The target was a bacterial DUF1428 domain-containing protein. Its binding site consisted of an exposed strand and a neighbouring, largely hydrophobic surface between the sheet and the helices, with charged residues around the rim.

Target sequence: MAKRRPKTTRRRPGLSGGRKRVLVVLFVPSVERDGMTAIDQPRWVDGALEMFGRVFGGATAYPKAQGIWRDDERGGALVKDEPVVVHCYTTPADIEDASNLAELGAFCRRMGHNARQGEIGLVVGDEYFAIRDFAEE

Starting design, a 63-residue minibinder: MSKELRELAEELENDGFDVEYDEEKLVMSIRKKGSKRDFLFYLRKNSIPEVVAKFVRKFVRRF

Here is the predicted structure of the unmutated complex.
Amino acid sequence: MAKRRPKTTRRRPGLSGGRKRVLVVLFVPSVERDGMTAIDQPRWVDGALEMFGRVFGGATAYPKAQGIWRDDERGGALVKDEPVVVHCYTTPADIEDASNLAELGAFCRRMGHNARQGEIGLVVGDEYFAIRDFAEE
Amino acid sequence: MSKELRELAEELENDGFDVEYDEEKLVMSIRKKGSKRDFLFYLRKNSIPEVVAKFVRKFVRRF
Repeated sequence: MAKRRPKTTRRRPGLSGGRKRVLVVLFVPSVERDGMTAIDQPRWVDGALEMFGRVFGGATAYPKAQGIWRDDERGGALVKDEPVVVHCYTTPADIEDASNLAELGAFCRRMGHNARQGEIGLVVGDEYFAIRDFAEE
Repeated sequence: MSKELRELAEELENDGFDVEYDEEKLVMSIRKKGSKRDFLFYLRKNSIPEVVAKFVRKFVRRF
């Protein structure tokens, strides 16, 4: 059975010389898009940590937060949630790696679809992204 | 819109994405033609760091 080391073993701390200067944050929600049905948030947090460990070299998940957002599509109504923030700093090489980004995208798709989310929030660098409409490929 | 941001949008449009940009809200929407899936990119300002531009180019194609 082939146990070949990936040709793209870019995770060589100290040898690559790359600095961990790119912030990556994934927000793991507490409820489905209806705002009322709880999801198995601890399971998704564990999955996010495992995925970040594989593709970005590590991550920290913080205790459940209290969030509030202004819903500009509904006249500015305030919406509460209780996300878990999962974050790391990683290298430009890691955030530009096609295999890493495929794993990140797959996780976001699975969480968005299976936890019935309307959107998934992601920060890369200092920029915010919302990923919507989670059809399985 | 910054040079890097315009180049990103034009490149994606040439590759079969619909790209919309709201200059007042600083929000860019990226959707591959024929797909319901889209990405909303909330910019802090009318510029984009190179590393983020590279991320966007690769991420939207892999998602």

Every structure described here, and every gain, loss or tie in binding, was a computational estimate rather than a measurement.

In the starting model, the binder's third strand paired with the target through backbone hydrogen bonds from Asp38, Leu40 and Tyr42 to target Arg132, Ala130 and Tyr128. Its second helix and tail laid Phe55, Phe59 and Phe63 on the hydrophobic surface. Each variant was made from the best design so far, and residues numbered above 63 always belong to the target.

The binder with Leu40Glu/Arg62Tyr was predicted to underperform the starting design. On the strand, Glu40 kept the backbone bond to target Ala130 and formed a salt bridge with Arg132, but gave up the leucine's packing on Ala130. At the end of the helix, Arg62 had touched only Ala102, whereas Tyr62 also reached Leu101 and hydrogen-bonded to Ala98 and Arg109. Binder Phe41 and Arg44 lost contact with Glu127. The new polar contacts apparently did not repay the losses, though neither substitution could be blamed separately.

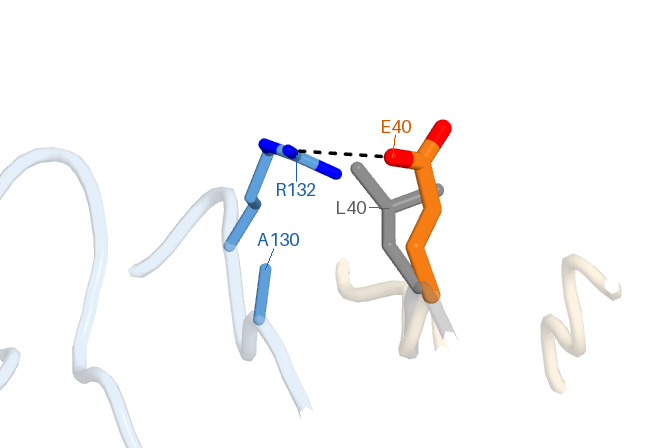
Leu40Glu beside target Ala130 and Arg132, with the old side chain in gray, the new one in orange and target residues in blue. Here and below, any dashes link polar atoms that lie close in one sampled model; the discussion ignores those that don't recur across predictions.

For the Asp38Glu variant, the computed affinity declined sharply. Asp38 had held target Arg132 by both a backbone hydrogen bond and a salt bridge, and with glutamate the binder could not be placed reliably. Since the charge was unchanged, the extra methylene may have spoiled a close geometric fit at this end of the strand.

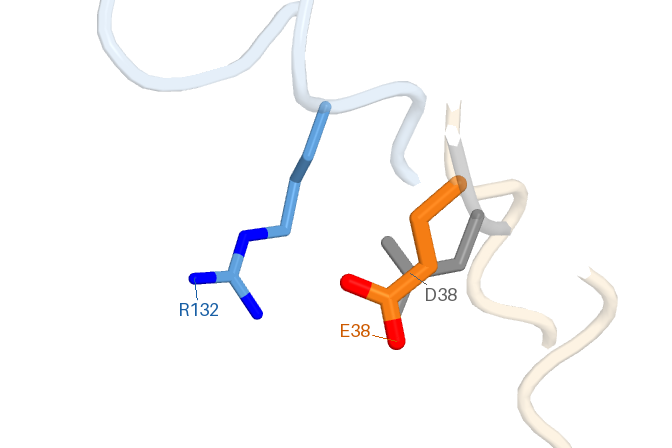
Asp38Glu beside target Arg132.

Benchmarked against the starting design, the Tyr42Arg/Arg62Leu variant ranked far lower for predicted binding. Tyr42 had paired with the backbone of target Tyr128 and packed against that residue, but Arg42 only grazed it and Glu127. Nearby, binder Arg44 lost its salt bridge to Asp126. On the helix, Leu62 added contacts with Leu101 and Arg109, so the loosened strand looked the likelier cause.

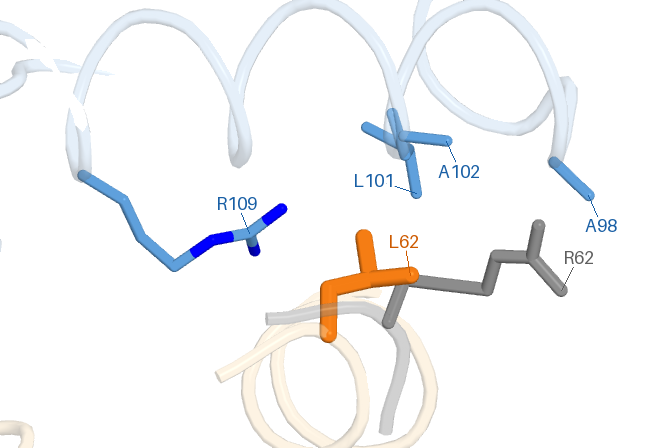
Arg62Leu with target Ala98, Leu101, Ala102 and Arg109.

On the binder's third strand, Asp38Thr/Phe41Arg weakened modelled binding. Thr38 lost the salt bridge and backbone bond to target Arg132. Arg41 gave up the phenylalanine's packing on Glu127 and Phe129 and brought a positive charge close to Arg132. The backbone bonds to Arg132 and Ala130 passed from binder positions 38 and 40 to 39 and 41, suggesting that the strand had slipped into a less favorable register.

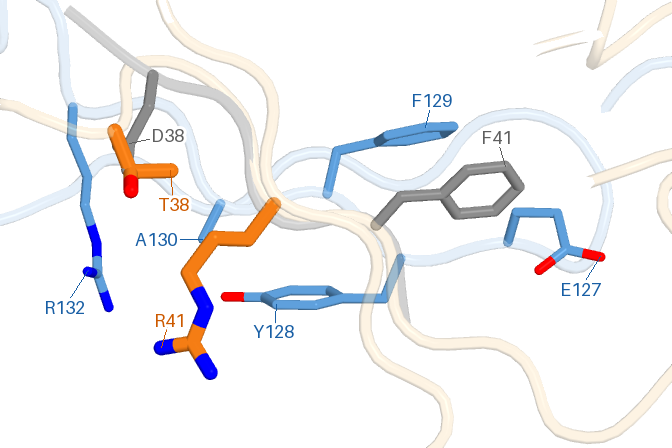
Asp38Thr/Phe41Arg along target Glu127, Tyr128, Phe129, Ala130 and Arg132.

The verdict on Arg37Trp/Arg62Ile was much poorer predicted binding. In the loop before the strand, Arg37 had formed a salt bridge with target Glu137 while lying near the like-charged Arg109. Trp37 instead spread over a patch including Arg109, His113 and Ile131, and Ile62 touched Ala98, Leu101 and Ala102. Farther away, binder Arg44, Val51 and Lys54 lost contacts with Glu127, Pro92 and Glu96, respectively. Added packing at one end may have unseated the other.

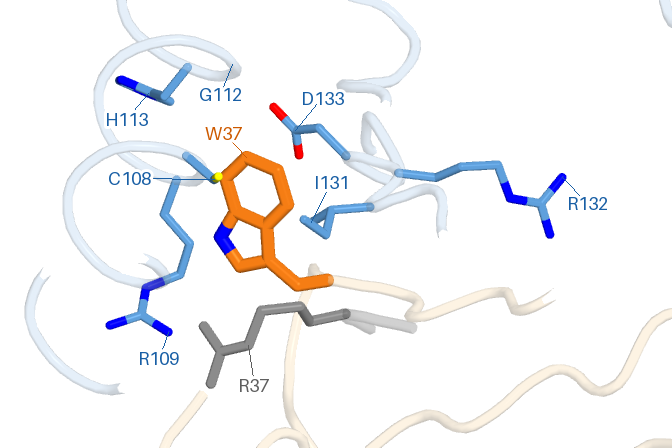
Arg37Trp among target residues including Arg109, His113, Ile131 and Asp133.

Taken alone, Arg62Leu was expected to give tighter binding than the starting design. Leucine kept the contact with target Ala102, added packing on Leu101 and made a backbone hydrogen bond to Arg109, although binder Lys36 let go of Asp133 and Phe59 of Leu101. A medium-sized nonpolar side chain plausibly suited this leucine and alanine surface better than a charged one. The result also pointed to Tyr42Arg as the harmful half of the earlier pair. Arg62Leu was carried forward.

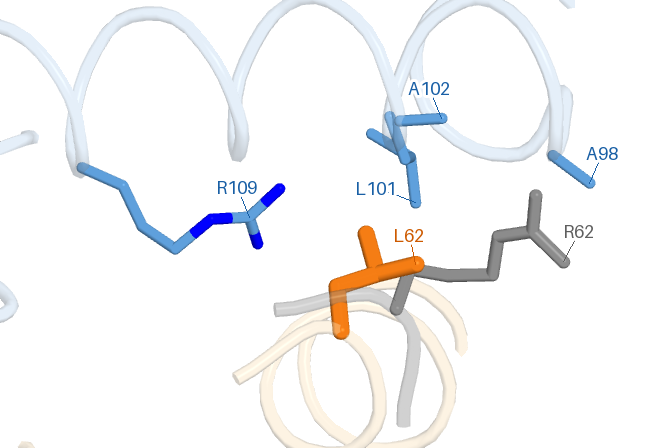
Arg62Leu facing target Ala98, Leu101, Ala102 and Arg109.

The binder with Leu62Ala/Phe63Asn fell short of the best design so far in predicted binding. Ala62 still touched target Leu101 and Ala102 but lost the backbone bond to Arg109. The terminal Phe63 had rested on Gly105, Arg109 and Ile131, and Asn63 replaced that packing with hydrogen bonds to Leu101 and Arg109. Both substitutions removed nonpolar bulk, for which the new bonds were probably a poor exchange.

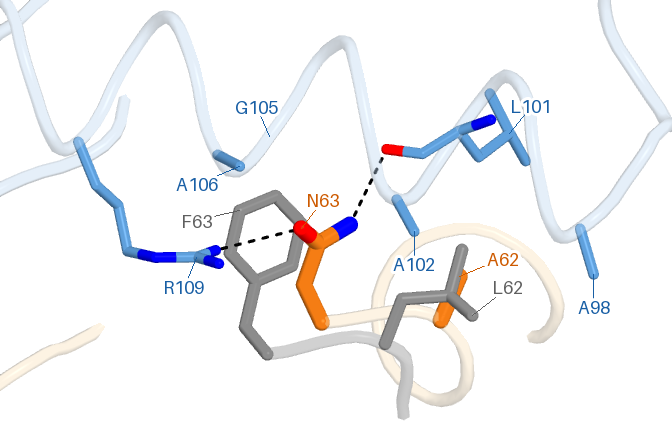
Leu62Ala/Phe63Asn near target Leu101, Ala102, Gly105 and Arg109, with the old binder laid onto the new pose.

For the Leu43Phe/Ser47Asp variant, the modelled affinity dropped steeply. Leu43 on the strand had only brushed target Glu127, and Phe43 found no lasting partner. In the following loop, Ser47 had made no stable contact, whereas Asp47 put a negative charge near Glu127. Repulsion was a reasonable explanation, though the larger ring at position 43 may also have contributed.

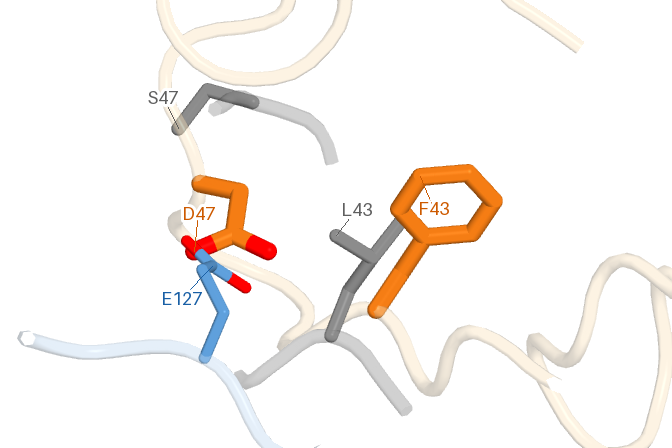
Leu43Phe/Ser47Asp near target Glu127.

Set against the best design so far, the Tyr42Phe variant ranked about equally for computed binding. Phenylalanine preserved both the backbone bond and the packing with target Tyr128, suggesting that the hydroxyl added little to what the ring supplied. Tyr42 was retained.

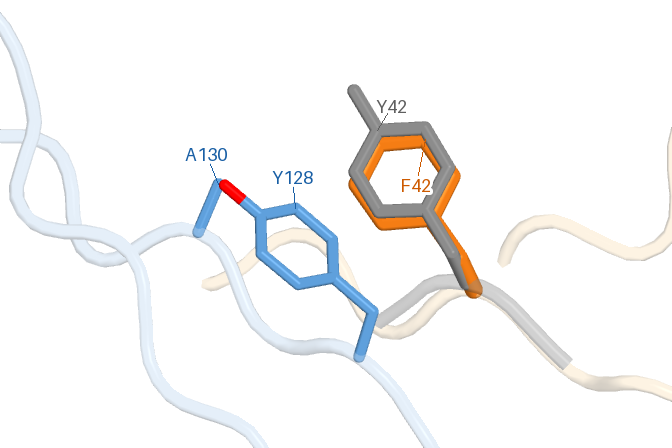
Tyr42Phe beside target Tyr128 and Ala130.

In the binder's third strand and the loop before it, Lys36Asn/Phe41Leu strengthened predicted binding. Asn36 made only a glancing contact with target Asp133, where lysine had made no lasting one. Leu41 stayed on Phe129 but left Glu127, which binder Leu43 now packed against, while Phe39 gained packing on Phe129 and Asp38 on Arg132. The smaller side chain at position 41 may have let the strand settle closer, but neither substitution was tested alone. Both were carried forward alongside Arg62Leu.

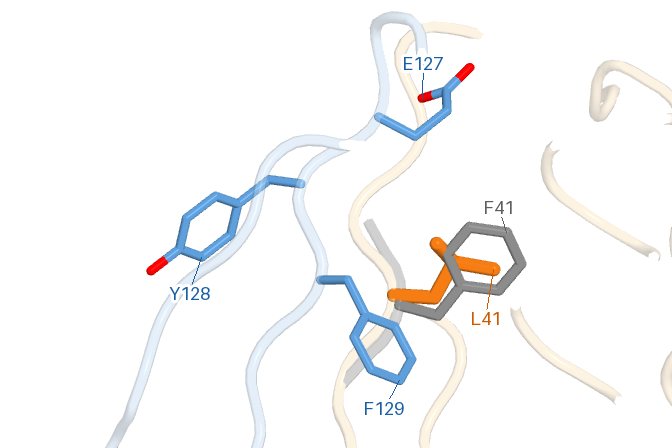
Phe41Leu with target Glu127, Tyr128 and Phe129.

For Leu40Val, the upshot was essentially unaffected binding in the model. Valine, a residue well suited to strands, kept the backbone bond to target Ala130 and the packing on Arg132. Either aliphatic side chain seemed adequate, and Leu40 stayed.

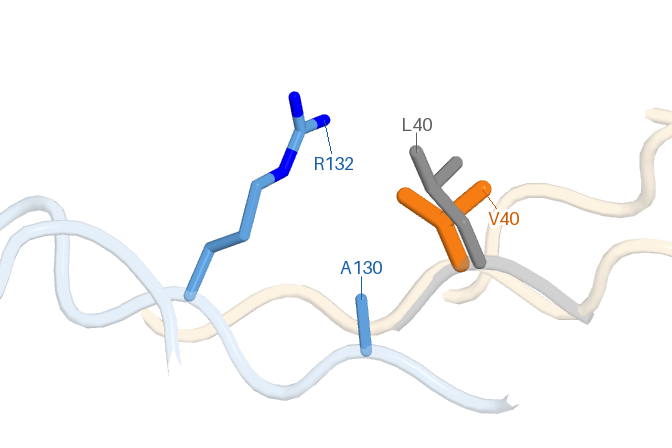
Leu40Val beside target Ala130 and Arg132.

The Tyr42Leu/Leu62Tyr variant was expected to bind far less tightly than the best design so far. It yielded no dependable model of the complex, so no new contacts could explain the result. The pair removed the aromatic partner of target Tyr128 and put a larger residue where leucine had met Leu101, and either change could have been costly.

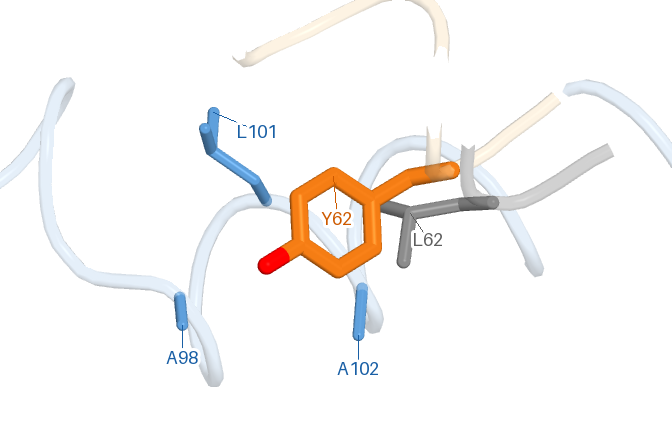
Leu62Tyr with target Ala98, Leu101 and Ala102.

The binder with Leu62Trp trailed the best design so far by a wide margin in computed binding. Tryptophan retained the contacts with target Leu101 and Arg109 and added Ala102. Elsewhere, binder Leu43 and Pro49 came off Glu127 and Val51 off Pro92, while the gains included a salt bridge from Lys54 to Glu96. The local contacts did not explain so large a loss, but the bulky indole may have shifted the binder as a whole.

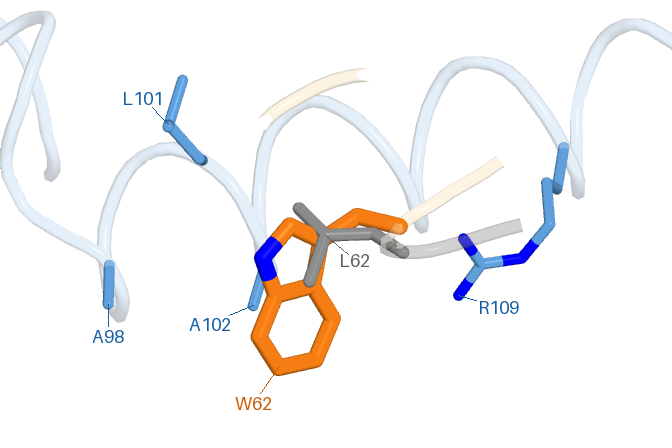
Leu62Trp with target Ala98, Leu101, Ala102 and Arg109.

With Leu43Met/Phe55Leu, the predicted affinity declined greatly. Met43 lay against target Glu127 as leucine had. In the middle of the helix, Phe55 had spanned Ile95, Leu101, Leu104, Val124 and Phe129, and Leu55 no longer reached Leu104. Binder Phe59 also lost Phe129, and Arg44 its backbone bond to Glu127. An underfilled hydrophobic core was the likelier cause, though the pair did not isolate it.

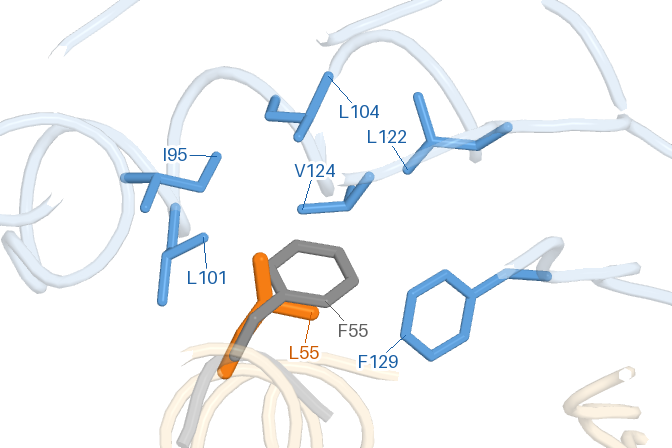
Phe55Leu among target Ile95, Leu101, Leu104, Leu122, Val124 and Phe129.

Compared with the best design so far, the Arg44Asn variant ranked about level for modelled binding. In the loop after the strand, asparagine exchanged arginine's packing on target Asp126 for a hydrogen bond to its backbone, and the backbone bond to Glu127 survived. A positive charge thus seemed unnecessary here despite the acidic neighbours. The substitution was not adopted.

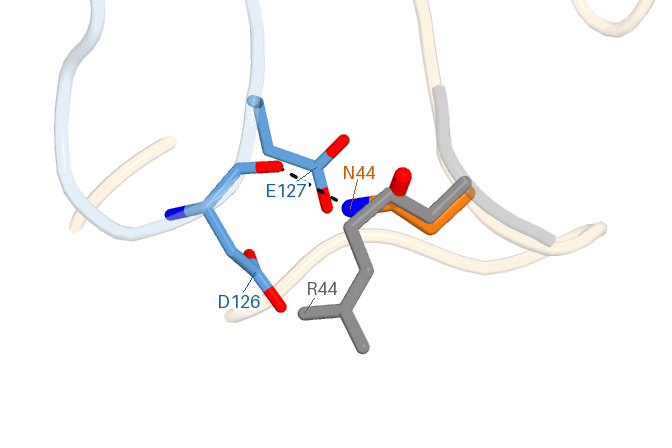
Arg44Asn beside target Asp126 and Glu127.

At the entry to the binder's third strand, Arg37Asp/Phe39Gly severely weakened predicted binding. Arg37 had hydrogen-bonded to the backbone of target Arg132 and Asp133, whereas Asp37 lost those bonds and set a like charge against Asp133. Gly39 gave up the ring's packing on Phe129 and Ile131. Repulsion, lost packing and glycine's flexibility within a strand could all have contributed.

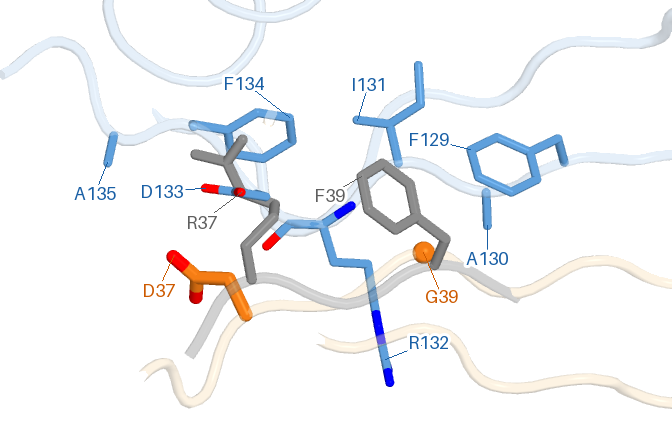
Arg37Asp/Phe39Gly along the target from Phe129 to Ala135.

The bottom line on Val52Met was poorer computed binding. On the helix, methionine kept valine's contact with target Glu127 and extended to Val124, but binder Pro49 lost its packing on Glu127 and Val51 on Glu96. The longer side chain may have nudged the start of the helix out of place.

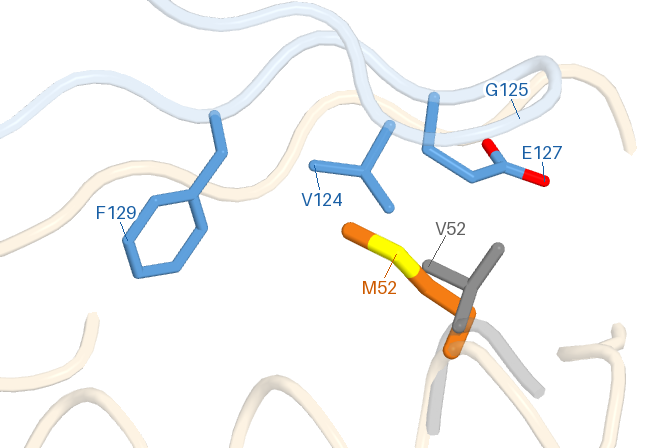
Val52Met with target Val124, Gly125, Glu127 and Phe129.

On its own, the Glu23Ser variant was expected to bind about as tightly as the best design so far. Neither side chain at this binder loop position made a lasting contact with the target, which was consistent with the tie. Glu23 was kept.

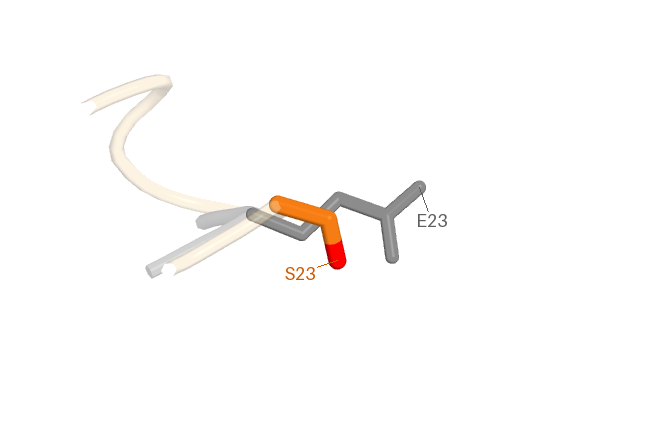
Glu23Ser, with no target residue close enough to be drawn.

The best design overall carried Lys36Asn/Phe41Leu/Arg62Leu. It ranked far above the starting design for predicted binding, and its interface was modelled with confidence.

Final sequence: MSKELRELAEELENDGFDVEYDEEKLVMSIRKKGSNRDFLLYLRKNSIPEVVAKFVRKFVRLF

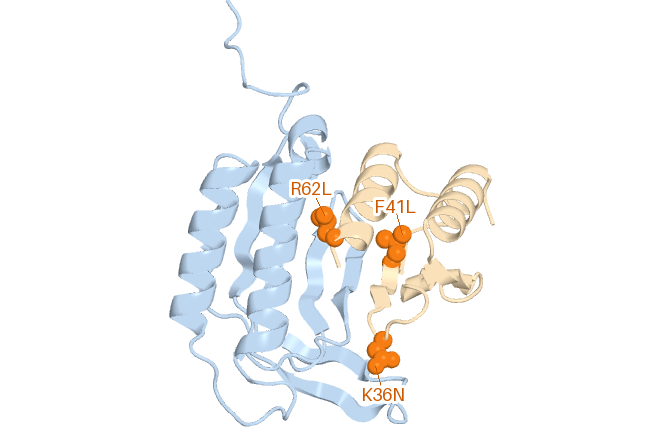
The whole final complex, with the target in pale blue, the binder in pale orange and the side chains that differ from the start as orange spheres.

The predictions favored a binder strand held in register, with positions 38, 40 and 42 paired to target Arg132, Ala130 and Tyr128. The preferred side chains were aspartate at 38, leucine or valine at 40, and tyrosine or phenylalanine at 42. Between them, binder Phe39 and Leu41 covered target Phe129, with Phe39 also reaching Ile131. On the helix and tail, the favored designs kept Phe55, Phe59 and Phe63 on the hydrophobic surface, although Phe59 was never varied and the other two were changed only in pairs. Size appeared to matter at the edges, where valine was preferred to methionine at 52, and leucine to arginine or tryptophan at 62. Positions 23 and 44 tolerated the small polar replacements tried.

The predictions disfavored lengthening Asp38, as well as variants that stripped the ring from position 39, 42, 55 or 63 or placed a new acidic residue beside target Glu127 or Asp133. Larger side chains that gained contacts locally often came with losses elsewhere, so the models favored a fit that kept the strand and the helix seated together.